Engineer: Which surface does the antibody cover on this target, a VRR-NUC domain-containing protein from metagenomes?

Analyst: A mostly helical patch, mixing hydrophobic and polar side chains, with a loop beside it.

Engineer: Here is the target sequence: MKRVTEETMLKGQVKDYLNIMGVFNYPVLQGMGAYKGIPDRIMHFKGQVHYLEIKKPKGELSPHQITFQEQCKEDKINYHVIRTIEDLQIIIEEQYNE

And the starting Fv, heavy chain (HC) and light chain (LC), each numbered sequentially: VH: QVQLQQSDAELVKPGASVKISCKASGYTFTIGFMHWVKQKPEQGLEWIGYIFTSRGSTKYNEKFKGKATLTADKSSSTAYMQLNSLTSEDSAVYFCKMEGLDYWGQGTTLTVSS VL: DIVMTQSQKFMSTSLGNRVSVTCKASQNVRNYLAWFQQKPGQSPKTLIYSATSRHSGVPDRFTGSGSGTDFTLTINNVQSEDLAEYFCQQSFTPRLTFGGGTKLEIK

A model of the two together, with the target as the first chain:
Amino acid sequence: MKRVTEETMLKGQVKDYLNIMGVFNYPVLQGMGAYKGIPDRIMHFKGQVHYLEIKKPKGELSPHQITFQEQCKEDKINYHVIRTIEDLQIIIEEQYNE
Amino acid sequence: QVQLQQSDAELVKPGASVKISCKASGYTFTIGFMHWVKQKPEQGLEWIGYIFTSRGSTKYNEKFKGKATLTADKSSSTAYMQLNSLTSEDSAVYFCKMEGLDYWGQGTTLTVSS
Amino acid sequence: DIVMTQSQKFMSTSLGNRVSVTCKASQNVRNYLAWFQQKPGQSPKTLIYSATSRHSGVPDRFTGSGSGTDFTLTINNVQSEDLAEYFCQQSFTPRLTFGGGTKLEIK
């Protein structure tokens, strides 16, 4: 029986994908002085910072995450919700062509 | 170990078509962009296009639209480039190249001779 | 298109010397710059990616420096196997563009 959640498995898949693609990325450790609602992982791509909020397929954003997302939208900061590795691939291709 | 193995050299007549393969191993084929590059001795390296192997989407250098067609077969981890209506100007070495980890195939020499 | 210029087409040196190959981009490409080595009759081999990061298995005598528009590949303690042509490439745009190459000769 697996001891990891679907979300934890997806976090590992995102890390591995970005590393193989050569995309600079790093996690944010939650609950260690981190800003409430900050996404799980950050990547740098094409000279821009991207927040990656990793959720299981039917997972909802918390109230703090919603507030953070809305502030990113207002400030035109790249914020993405990743529910599958395919979501990340779509974002990479879109950003690659901008 | 990442490896991109291309098909053998081709000698063809003008007007023919050729399909060059690039078989990937040592990594997950569907993760990224496979680029194709043309090299002629006096003209350097020239980008042909890419295929995003997870989605099958392509982008072409305008110069090669209609000349080159890029496809991929996920089940065999192989990317393909078809070159049509060949002329002597198409004689070159053609490379596949993986984005990210920047590995190159060994090259496929195409000679178009009357 | 982003034009990549290698102003020196040929360079000549002796074993053990230090050489620098330069590459200039017509636009800011951040650190999306790679260096390749190509020996006669062979495919290119990646030396440096992300402007400064050494590719797997590349000796530490090869170093990349620079960012933005001006980039340098430095080869310290030149060895006989370094007889090759060296190219830069930008990948800031999906339309890859390449420098014209610098042929290194060893006396």

Analyst: All the structures and binding outcomes we discuss are computer predictions, not measurements.

Engineer: What happens to predicted binding with R to K at HC position 55 and F to A at LC position 92?

Analyst: It gets much weaker, so the starting design remains the current lead. HC R55 forms a salt bridge with target E93 and rests on I90, while LC F92 packs against target K46. Lysine keeps the charge but lacks arginine's broad tip, and alanine removes the ring. The variant has no reliable placement, and either loss could be responsible.

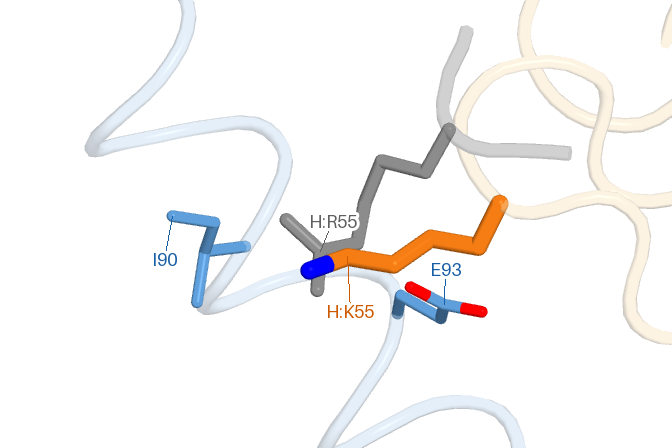
R to K at HC position 55 near target I90 and E93, with the old side chain gray, the new one orange and target residues blue. Dashes in these pictures mark polar contacts in a single prediction; the text goes by what most predictions agree on, which may be fewer bonds.

Engineer: How would you classify T to L at HC position 30 with P to V at LC position 94?

Analyst: Neutral in the prediction, so neither is kept. HC position 30 hydrogen-bonds to target Q89 through its backbone, which leucine also supplies. LC V94 keeps proline's contact with target Y96 but loses N97, and HC H35 stops packing on Y96, at little apparent cost.

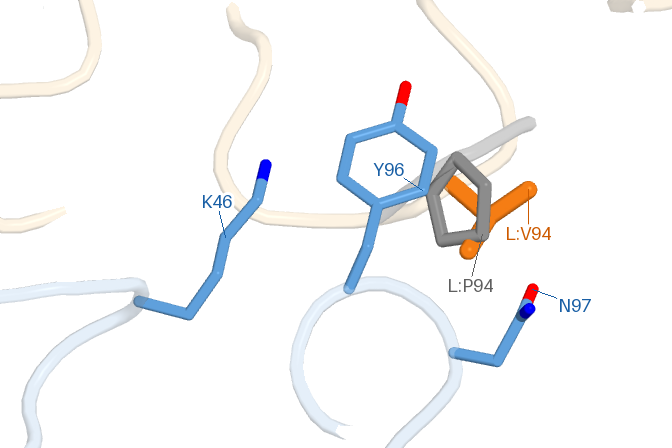
P to V at LC position 94, with target K46, Y96 and N97.

Engineer: Is it a worse binder after F to W at HC position 33 and Y to W at LC position 32?

Analyst: Yes, it is predicted to bind far worse, with no dependable pose. HC F33 nestles among target M21, I92, E93 and Y96, where tryptophan may be too large. Tryptophan also lacks the hydroxyl of LC Y32, a residue that hydrogen-bonds to the target K46 backbone. Both changes are dropped.

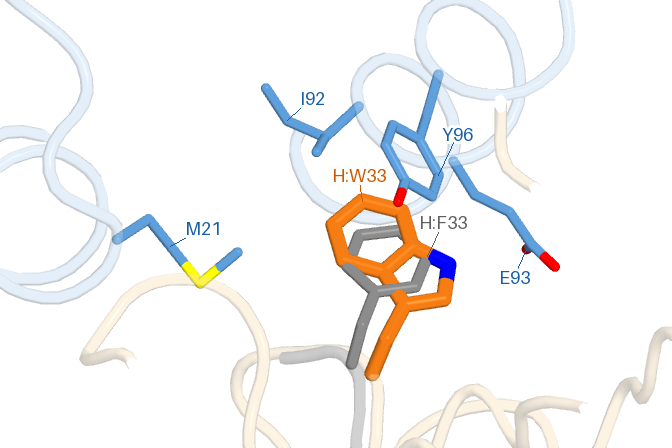
F to W at HC position 33, with target M21, I92, E93 and Y96.

Engineer: Would F to Y at HC position 33 with R to K at LC position 30 give me a better binder?

Analyst: No, a much worse one is predicted, without a settled pose. LC R30 only grazes target G47, so I suspect the tyrosine, whose hydroxyl may fit poorly in the largely hydrophobic space around HC F33. The pairing leaves that unproven, and the current lead stands.

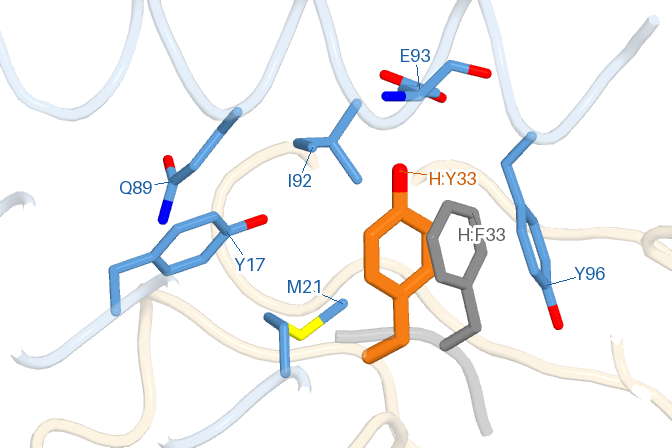
F to Y at HC position 33, with target Y17, M21, Q89, I92, E93 and Y96.

Engineer: Does F to N at HC position 52 with L to I at LC position 96 raise binding?

Analyst: It doesn't; predicted binding falls sharply, and we keep neither. HC F52 lies against target Q89 and E93, whereas LC L96 only brushes target Y96. No trustworthy pose emerges, plausibly because small, polar asparagine cannot replace the ring's broad surface.

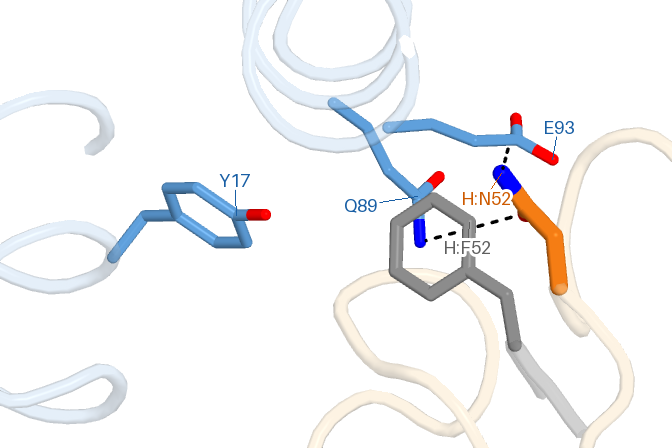
F to N at HC position 52, with target Y17, Q89 and E93.

Engineer: Are I to V at HC position 31 and G to P at HC position 100 likely to be harmful?

Analyst: No, they are predicted to help greatly, and this becomes the current lead. HC V31 loses isoleucine's backbone hydrogen bond to target Y17, but packs on M21 as well as Y17 and I20. HC P100 also settles against M21, which glycine hardly reached. HC R55 gains target Q89 and LC R30 gains G47, while HC E99 lets go of Y96. Better coverage of the methionine and a stiffer loop may both contribute.

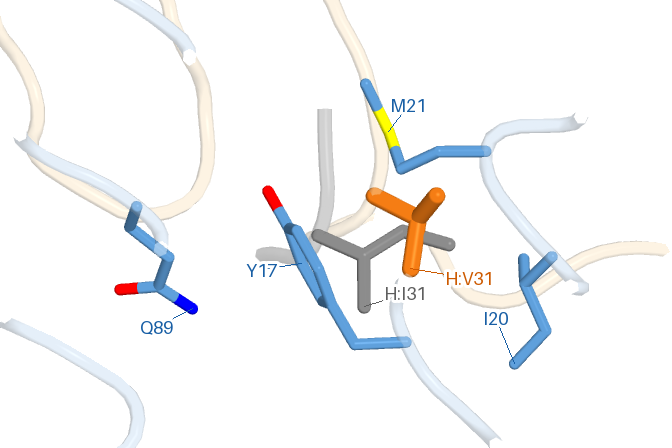
I to V at HC position 31, with target Y17, I20, M21 and Q89.

Engineer: What happens if we go with F to Q at HC position 33 and F to Y at HC position 52?

Analyst: Predicted binding gets much weaker, so the current lead stays. Both rings normally flank target E93. Glutamine removes one, tyrosine adds a hydroxyl to the other, and the variant cannot be placed with confidence. Both sites may prefer a plain hydrophobic ring.

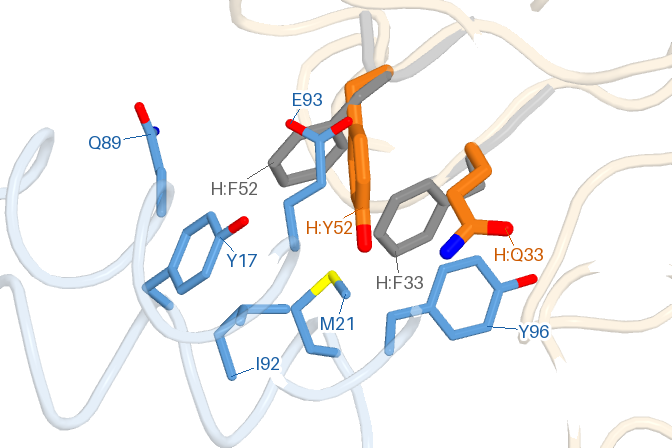
F to Q at HC position 33 and F to Y at HC position 52, overlaid on the earlier pose, with target Y17, M21, Q89, I92, E93 and Y96.

Engineer: Classify V to W at HC position 31 with R to S at LC position 30.

Analyst: Affinity-reducing, as modelled, and not adopted. HC W31 keeps target Y17 and I20 but trades M21 for D16, suggesting it is too bulky to sit where valine does. LC S30 loses arginine's contact with target G47, which could matter too.

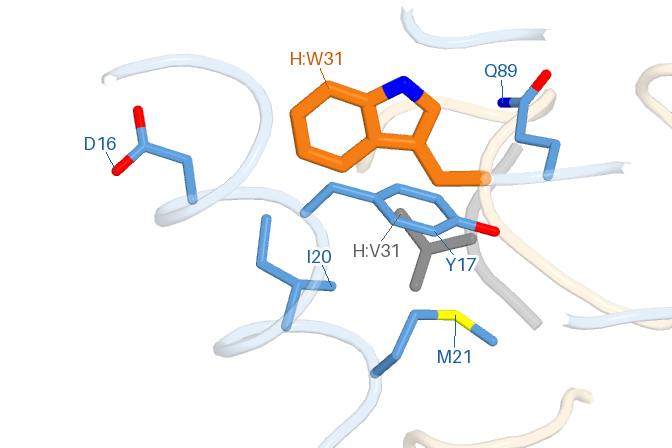
V to W at HC position 31, with target D16, Y17, I20, M21 and Q89.

Engineer: Is it worse than the current lead after R to Y at LC position 30 and P to A at LC position 94?

Analyst: No, it is predicted to bind better and takes over as the current lead. LC Y30 packs on target G47 as arginine did, and a flat ring may suit the exposed backbone of a glycine. LC A94 keeps target Y96 and gives up N97. These contacts don't clearly explain the gain.

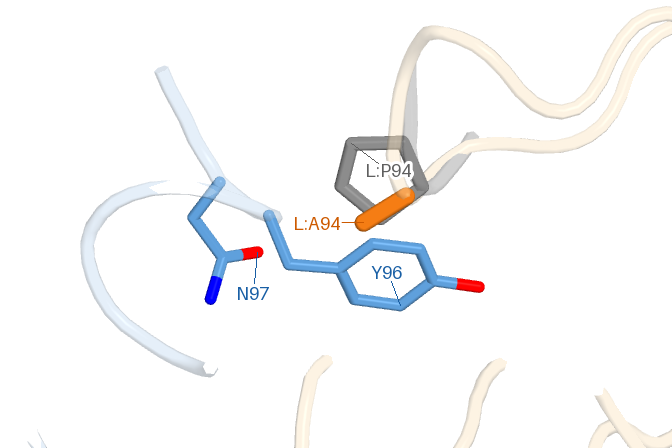
P to A at LC position 94, with target Y96 and N97.

Engineer: Would ordering T to D at LC position 93 with L to R at LC position 96 get me a better binder?

Analyst: No, a far worse one by prediction, so both are discarded. LC D93 skims target K46, where threonine skimmed both K46 and Y96. Unlike leucine, LC R96 packs on and hydrogen-bonds to target Y96, and HC E99 regains its bond there. The added contacts don't explain the drop; partly burying new charges might.

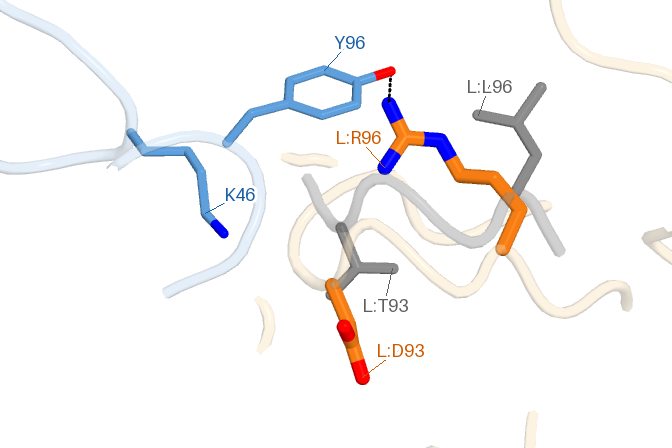
T to D at LC position 93 and L to R at LC position 96, with target K46 and Y96.

Engineer: Say whether L to F at HC position 101 with D to S at HC position 102 raises binding.

Analyst: It does in the prediction, giving a new current lead. HC L101 has no lasting target contact by this stage, and phenylalanine only grazes target I20 and M21. HC position 102 makes no steady contact either way. The benefit may be indirect, perhaps through loop shape.

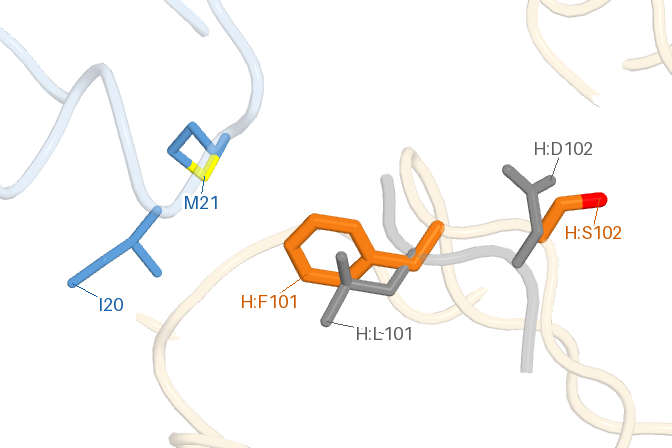
L to F at HC position 101 and D to S at HC position 102, with target I20 and M21.

Engineer: Is F to P at HC position 101 with S to D at LC position 91 likely to be harmful?

Analyst: Yes, it is predicted to weaken binding, so the current lead holds. HC P101 brushes target I20 but no longer M21. LC D91 puts a charge at the edge of target Y96, where serine was neutral. HC Y50 also stops packing on target Y96 and N97, which may outweigh new hydrogen bonds to Y17 and Q89.

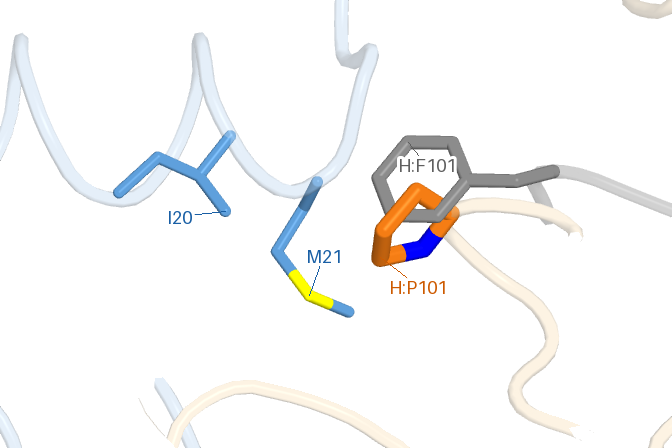
F to P at HC position 101, with target I20 and M21.

Engineer: What happens with S to T at HC position 54 and F to P at LC position 92?

Analyst: Modelled binding weakens greatly, and neither carries forward. HC T54 makes firmer contact with target Q89 than serine, and LC P92 retains the packing and backbone hydrogen bond to target K46. The damage may lie elsewhere: HC V31 loses target M21, HC F33 loses I92, and HC H35 loses its hydrogen bond to Y96.

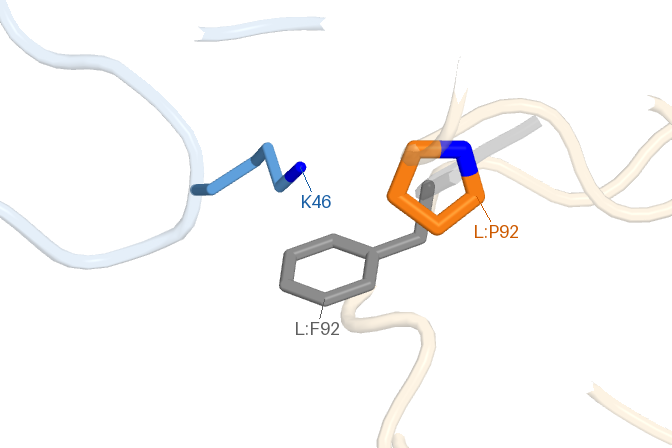
F to P at LC position 92, with target K46.

Engineer: How do you classify Y to L at HC position 50 with S to R at LC position 91?

Analyst: Strongly affinity-reducing in the model, so we keep the current lead. HC Y50 hydrogen-bonds to target E93 and N97 and packs on both and on Y96; leucine holds none of these. LC R91 grazes target K46 instead of Y96. The binder shifts, and despite a new salt bridge from HC R55 to target E86, HC F33 and H35 lose central contacts.

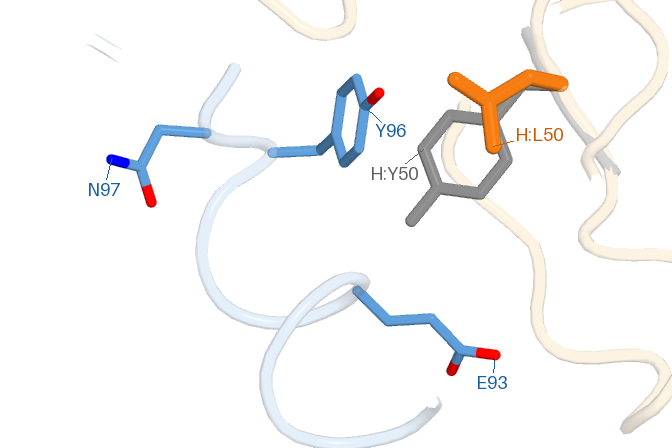
Y to L at HC position 50, with target E93, Y96 and N97.

Engineer: Is it a worse binder after F to L at HC position 52 and K to E at HC position 59?

Analyst: Yes, far worse by prediction, with no credible pose, so both are dropped. Leucine offers target Q89 and E93 less surface than the ring. HC K59 hydrogen-bonds to target N97, and glutamate reverses its charge near an acidic helix. Either could account for it.

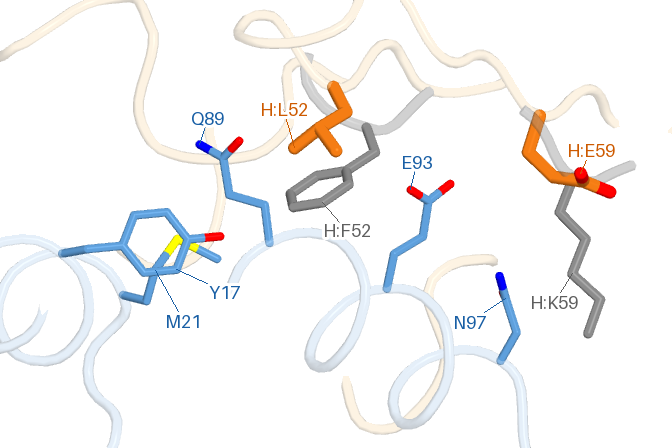
F to L at HC position 52 and K to E at HC position 59, with target Y17, M21, Q89, E93 and N97.

Engineer: Which design comes out best overall?

Analyst: The one with HC V31, P100, F101 and S102 and LC Y30 and A94. It has a confidently modelled interface and is predicted to bind far better than the start. Its sequence is: VH: QVQLQQSDAELVKPGASVKISCKASGYTFTVGFMHWVKQKPEQGLEWIGYIFTSRGSTKYNEKFKGKATLTADKSSSTAYMQLNSLTSEDSAVYFCKMEPFSYWGQGTTLTVSS VL: DIVMTQSQKFMSTSLGNRVSVTCKASQNVYNYLAWFQQKPGQSPKTLIYSATSRHSGVPDRFTGSGSGTDFTLTINNVQSEDLAEYFCQQSFTARLTFGGGTKLEIK

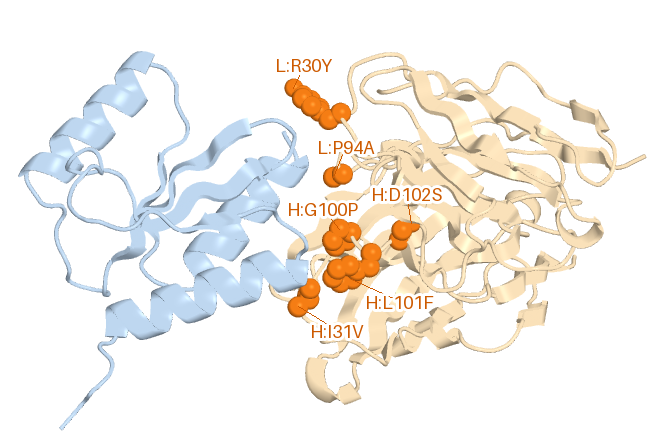
The final complex, with the target pale blue, the binder pale orange and side chains that differ from the start as orange spheres.

Engineer: So what does this target want from a binder?

Analyst: The predictions favor phenylalanines at HC positions 33 and 52 against the helix bearing target E93, with HC H35, Y50, R55, S57 and K59 supplying polar partners for E93, Y96 and N97. They favor compact hydrophobic residues, HC V31 and P100, over target M21, with HC F101 nearby. LC Y30, Y32 and F92 cover the target K46 and G47 loop, and small LC A94 meets Y96, backbone to backbone.

Because the changes come in pairs, individual credit is uncertain. Still, the predictions argue against replacing the central aromatics or HC R55, even conservatively, against bulk at HC position 31, and against new charges at LC positions 91, 93 and 96.